# Designing a minibinder for the RlmD TRAM domain

How does a protein grip a surface where greasy side chains sit among charged ones? Covering the grease is favourable, but every polar group buried along with it gives up water and needs a new partner. That is the problem posed by the TRAM domain of RlmD, the 23S rRNA (uracil(1939)-C(5))-methyltransferase of Burkholderia thailandensis.

Target sequence: ASHAGAATDRAPVLDIDSLDMEARGVGRAVDENGEPGKVIFVEGALPGERVTYSSFRRKPTYEQAQVVD

Starting binder, a helical protein of 84 residues: MSKRQLKELKLLLKMAEAVRNGDKKAFKKYWKEMAKLNHYSKDPKEYFKNGDSFKKFKKRIAKQGGRNSKRYIKRLKRAIKEAQ

The predicted pose of the binder on its target:
């Protein structure tokens, strides 16, 4: 049986704006109300992309993540 | 896509090609241009003091599932072409 989408509730999606000094994609999460949330540094993401990501480090003001397929 | 984002992609491509060619000098040149483009406050020399940014970048792009740099470079070229 496949992994049901409801169980994952979809990996979060992020629009990538730029790169940081370590060539990670940089985007800002948007909450349920459309308000800006945390900055997320996404390994494997390129500027101008919309990616799904998985965080491997979460801090109060930022997250570190990688692109998931 | 903005002009800045397109320029970022072009610089990233040059950095990735420099890594594939083993050309640390070219990599450092383009990395400095990237830092200026994004107004990074961190001194590029500090990265080189604390480690090899060339090696770190190489490892990062290999991690992308396009492990031979080739897939990563192909992805960049496609993104640039579609943005022009």
């Amino acid at each position: 049986a496949s992994h049901a989408g409801a169980a994952t509730d979809r990996a979060p999606v992020l629009d990538i704006d730029s790169l940081d000094m370590e060539a990670r994609g940089v985007g800002r999460a948007v909450d349920e109300n459309g308000e800006p949330g945390k900055v997320i540094f996404v390994e494997g993401a390129l500027p101008g992309e919309r990616v799904t990501y998985s965080s491997f480090r979460r801090k109060p003001t930022y997250e570190q993540a990688q692109v998931v397929d | 896509m903005s002009k800045r984002q397109l320029k970022e992609l072009k610089l990233l491509l040059k950095m990735a090609e420099a890594v594939r060619n083993g050309d640390k000098k070219a990599f450092k040149k383009y990395w400095k241009e990237m830092a200026k483009l994004n107004h990074y406050s961190k001194d590029p020399k500090e990265y080189f003091k604390n480690g090899d940014s060339f090696k770190k970048f190489k490892k990062r792009i290999a991690k992308q599932g396009g492990r031979n740099s080739k897939r990563y470079i192909k992805r960049l070229k496609r993104a640039i072409k579609e943005a022009q």

All structures and binding effects here are computed, not measured. Each mutant is built on the best design so far, the incumbent, and compared with it. Residues belong to the binder unless marked as the target's.

1. A35→M + S41→E is predicted to be binding-neutral. In helix 2, methionine rests against target M21 as alanine did, while loop residue E41 gains a salt bridge to target R28. An exposed ion pair may barely repay the water it displaces. The starting design stays.

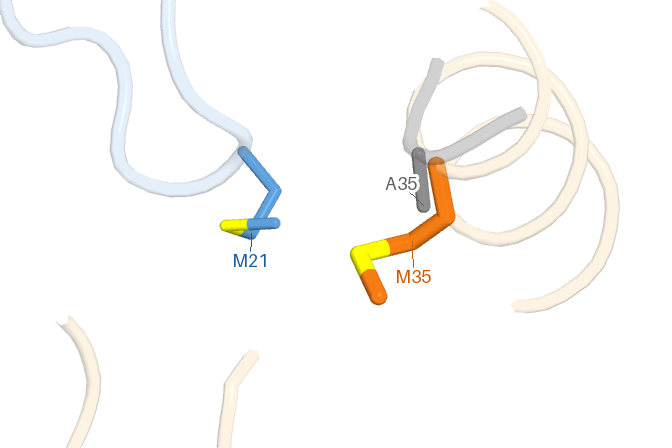
A35→M near target M21, with the old binder overlaid on the new pose; the old side chain is gray, the new one orange and the target blue. Each close-up shows one of several predicted models, with close polar atoms joined by dashes; only those that persist from model to model count as bonds in the text.

2. Consider E8→Q + P44→K + Y47→K, which tends to leave predicted binding alone. In helix 1, Q8 loses glutamate's hydrogen bond to the backbone of target L19. In the loop, position 47 lets go of target M21 while K44 picks it up, so losses and gains may cancel.

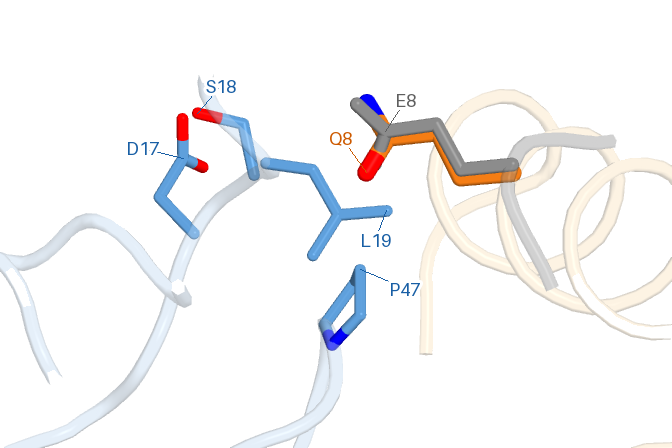
E8→Q beside target D17, S18, L19 and P47.

3. Against the incumbent, R4→K + E8→Q likely ties on modelled binding. Helix 1 gives up both R4's salt bridge to target D17 and E8's bond to the target backbone, suggesting that neither is essential.

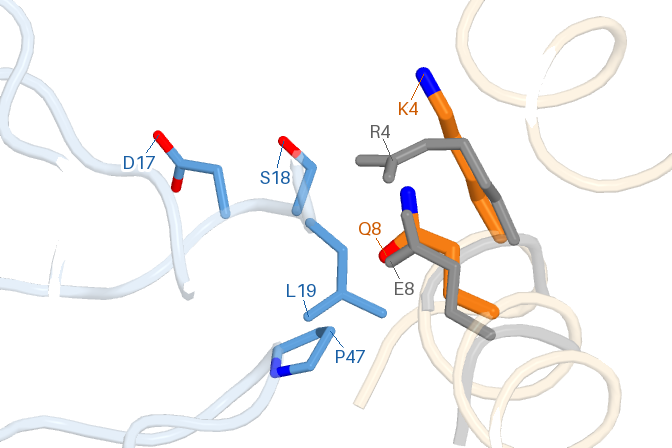
R4→K and E8→Q with target D17, S18, L19 and P47.

4. With Q5→L + A35→Y + Y72→W, interaction with the target is expected to be disfavoured. No reliable bound arrangement emerges. Leucine cannot reproduce Q5's hydrogen bond to the backbone of target D17, and Y35 might crowd target M21. Y72, in helix 4, only grazed target L46, but its replacement could also be responsible.

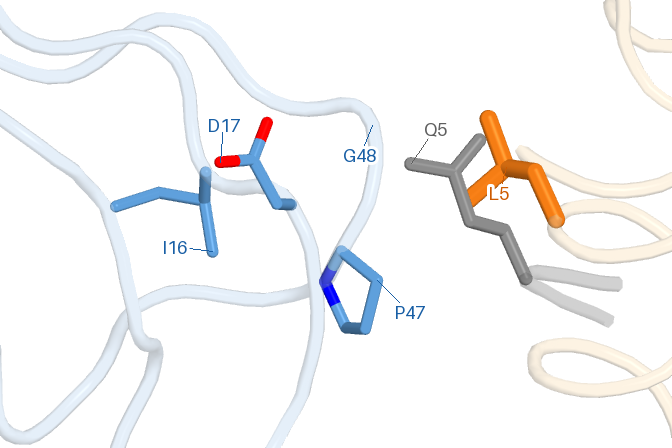
Q5→L with target I16, D17, P47 and G48.

5. Basically, A35→V + R75→H pushes computed binding nowhere. Valine keeps the contact with target M21. In helix 4, H75 still lies against target L46, but drops the bond to target G44's backbone and trades a salt bridge with target E49 for a hydrogen bond. A smaller polar partner seems adequate here.

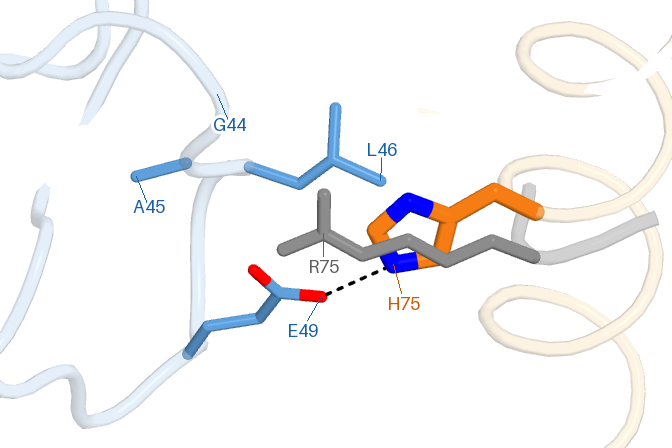
R75→H among target G44, A45, L46 and E49.

6. The Y47→I + R60→Y + R75→I mutant's predicted affinity probably sinks below the incumbent's. The binder can no longer be placed with confidence. R60, in helix 3, had paired with target E22 and E43, and R75 with target E49. Stripping both cations from this acidic surface is a plausible cause, though Y47's contact with target M21 is also at stake.

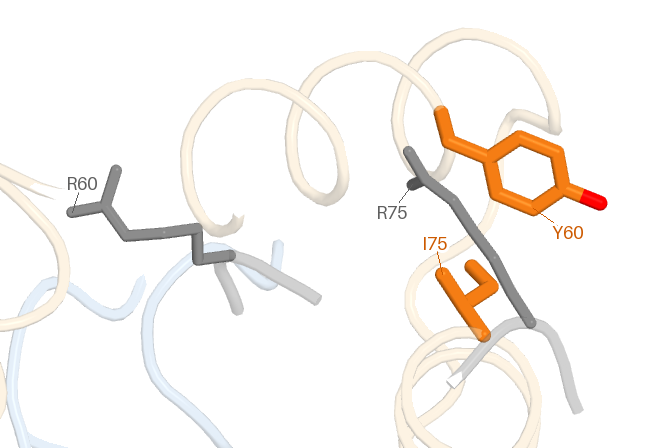
R60→Y and R75→I, with the old binder overlaid on the new pose.

7. N38→A + Y47→D is a predicted gain for binding. Loop position 38 only brushes the target before and after, D47 loses tyrosine's contact with target M21, and M34 shifts from target L19 to target M21. These contacts do not explain the gain. Both replacements carry forward.

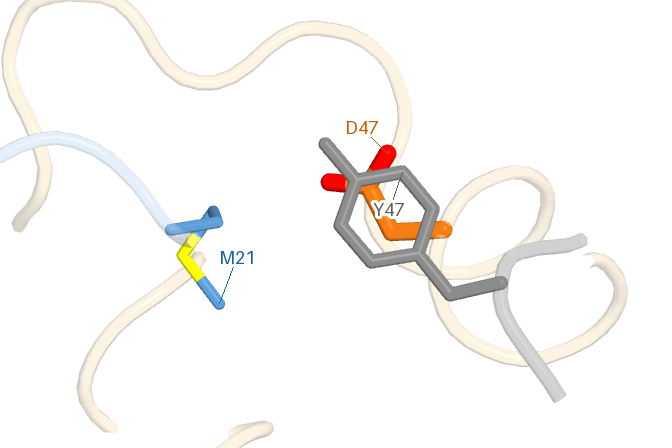
Y47→D and target M21, with the old binder overlaid on the new pose.

8. Consider W31→Y + Y72→F, which tends to leave modelled binding unchanged. In helix 2, tyrosine covers target M21 as tryptophan did, so either ring appears to serve. F72 gives up only glancing contacts with target A23 and L46. Neither replacement is kept.

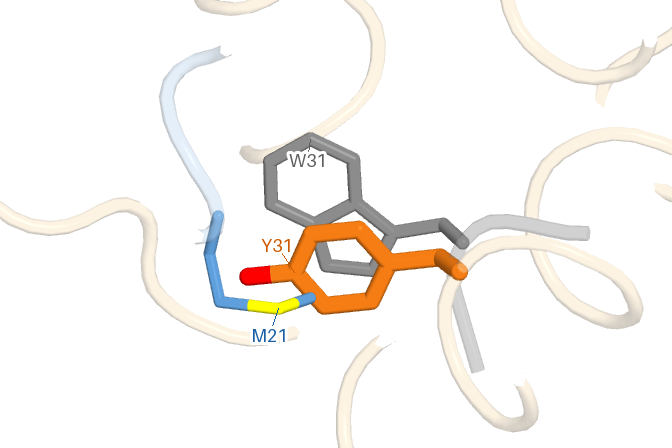
W31→Y beside target M21.

9. Against the incumbent, A38→D + F57→M likely wins on predicted binding. D38 settles against target M21, which alanine merely skimmed, while M57 in helix 3 inherits phenylalanine's contact with target A23. A closer fit around this target turn may help, but neither replacement is tested alone. Both are kept.

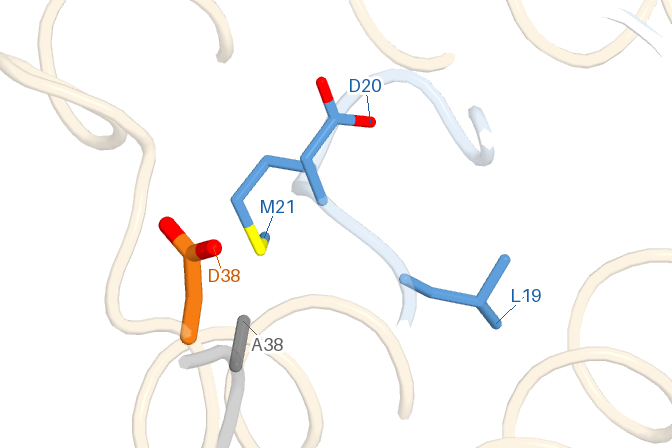
A38→D with target L19, D20 and M21.

10. With H39→K + P44→Y + F48→Y, interaction with the target is predicted to be favoured. None of these loop positions had a lasting contact. Now K39 forms a salt bridge with target D17, as R4 loses its own. Y44 lies across target V39, F41, T61 and Y62, while Y48 hydrogen-bonds to target D20 and touches target E22 and F41. Tyrosine, a ring with a polar tip, plausibly suits this mixed surface. This mutant becomes the incumbent.

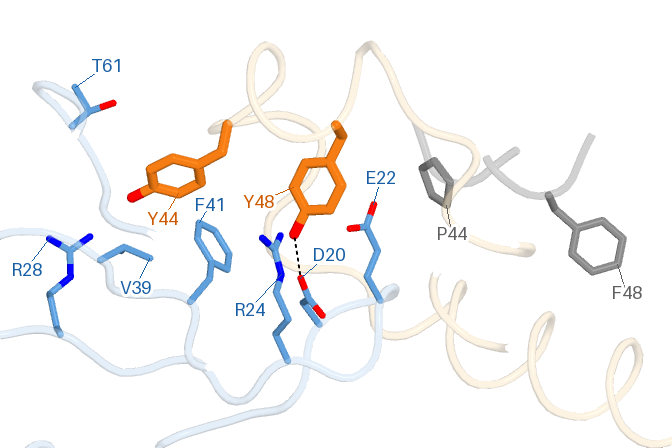
P44→Y and F48→Y with target D20, E22, V39, F41 and T61, the old binder overlaid on the new pose.

11. Basically, W31→Y + S53→K + Q64→L moves computed binding neither up nor down. Y31 preserves a hydrogen bond to the backbone of target M21. In helix 3, K53 stays against target M21 and E22 but loses serine's hydrogen bond to the latter, and position 64 still hardly reaches target G44.

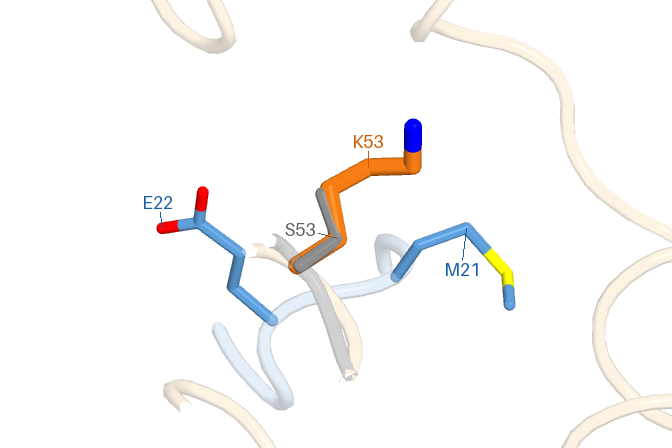
S53→K beside target M21 and E22.

12. The Q5→K + D38→F mutant's predicted affinity probably sinks far below the incumbent's. No dependable complex emerges. Q5 had bonded to target D17's backbone and leaned on target P47, while D38 touched target M21. As in mutant 4, losing Q5 coincides with adding a bulky ring near target M21, so either could be the cause.

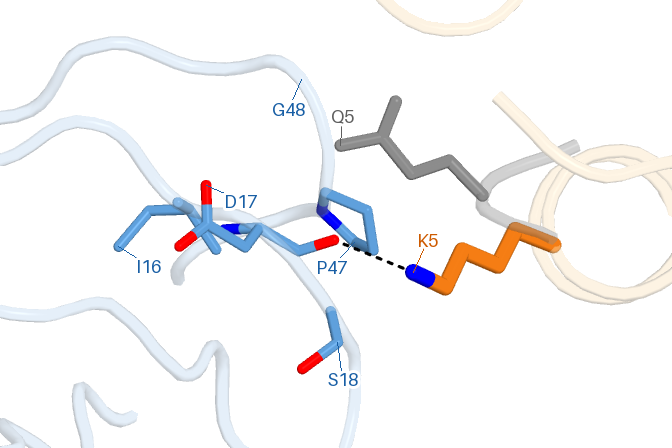
Q5→K with target I16, D17, S18, P47 and G48.

13. W31→T + Y44→H + D47→P is a large predicted loss for binding. T31 no longer reaches target M21, and H44 loses target V39. P47 forfeits aspartate's salt bridge to target R24 and hydrogen bonds to target Y62 and Q64. Smaller side chains may leave gaps, and proline may distort the loop.

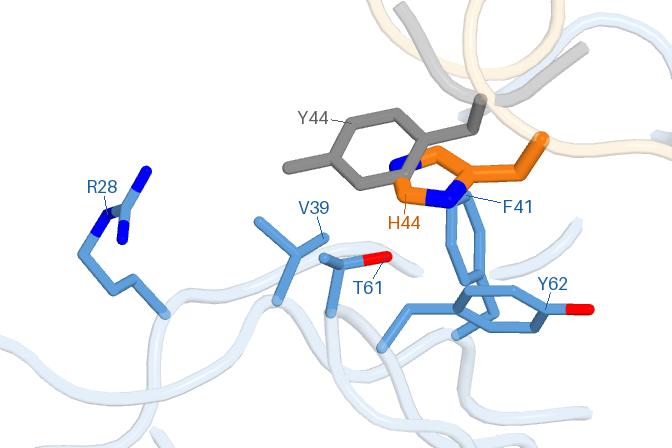
Y44→H with target R28, V39, F41, T61 and Y62.

14. Consider W31→Y + S41→E + D47→L, which tends to improve predicted binding slightly. L47 gives up the salt bridge to target R24 but makes a backbone hydrogen bond to it, and nestles against target F41, Y62 and Q64. Leucine may suit those aromatic neighbours. Y31 trades a hydrogen bond for packing at target M21, and E41 has no persistent partner. All three carry forward.

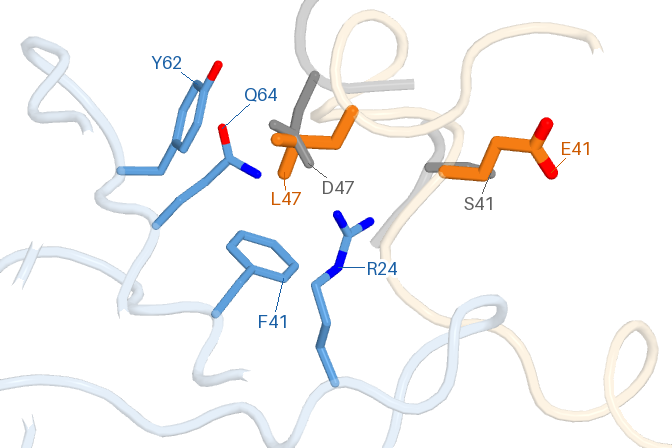
D47→L and S41→E with target R24, F41, Y62 and Q64.

15. Against the incumbent, E8→Q + Y31→W + Y44→E likely ties on computed binding. This time Q8 keeps the bond to target L19's backbone, and W31 stays on target M21. E44 leaves target V39 and Y62 and approaches the like charge of target D20, but a new hydrogen bond to target M21's backbone may compensate.

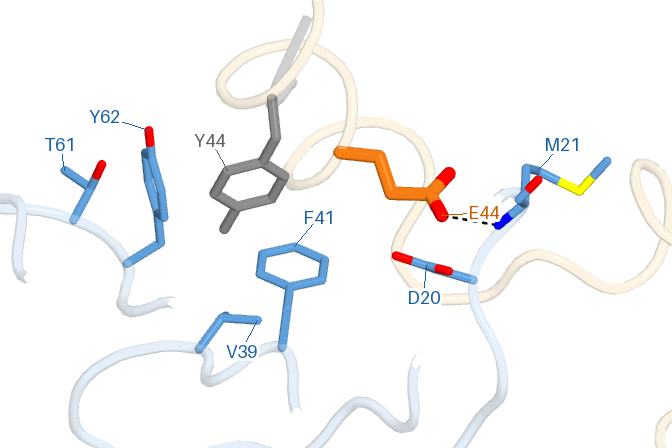
Y44→E with target D20, M21, V39, F41, T61 and Y62.

16. With K56→R + M57→F, interaction with the target is expected to be unaffected. In helix 3, R56 keeps the salt bridge to target E22, and F57 the contact with target A23. Restoring phenylalanine at no evident cost hints that methionine is not crucial here. The incumbent stands.

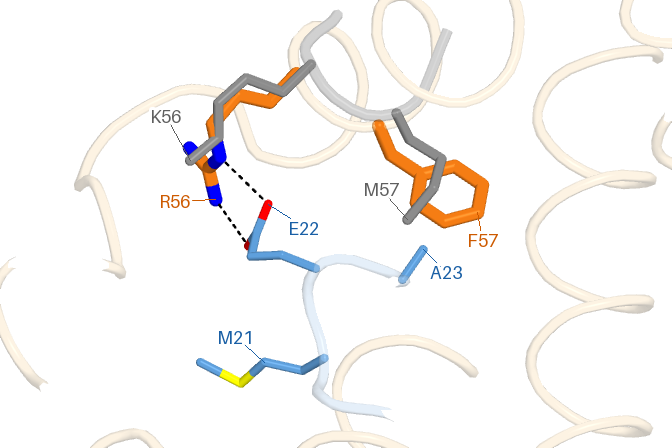
K56→R and M57→F beside target M21, E22 and A23.

The best design overall is mutant 14, predicted to bind far better than the start, with a confidently modelled interface. It carries W31→Y + N38→D + H39→K + S41→E + P44→Y + Y47→L + F48→Y + F57→M.

Final sequence: MSKRQLKELKLLLKMAEAVRNGDKKAFKKYYKEMAKLDKYEKDYKELYKNGDSFKKMKKRIAKQGGRNSKRYIKRLKRAIKEAQ

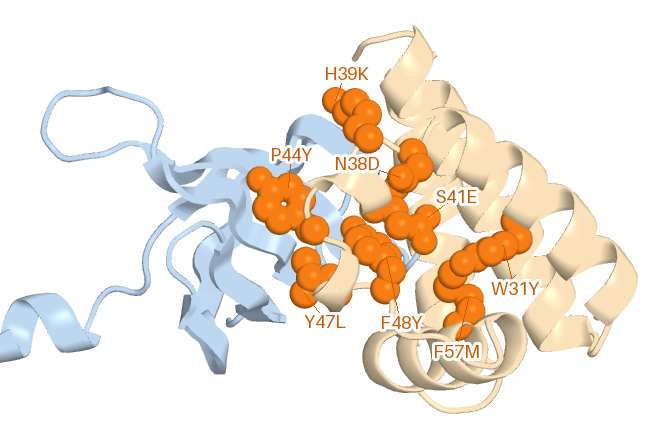
The final complex, with the target pale blue, the binder pale orange and side chains that differ from the start as orange spheres.

So what does this target want? The predictions favour nonpolar cover bordered by polar partners. An aromatic at 31 joins M34, A35 and D38 around target M21, while methionine or phenylalanine at 57 meets target A23. L9, L12 and L76 together cover target L19, L46 and P47. In the loop, Y40, Y44 and L47 gather around target F41, and Y48 hydrogen-bonds to target D20. Q5 and E8 bond to the target backbone, and cations at 39, 56, 60, 63 and 75 answer target D17, E22, E43 and E49.

The predictions disfavour mutants that replace Q5 while adding a ring at 35 or 38, remove both R60 and R75, or shrink 31 and 44 while putting proline at 47. Each warning applies to a combination, since none of these replacements is tested alone.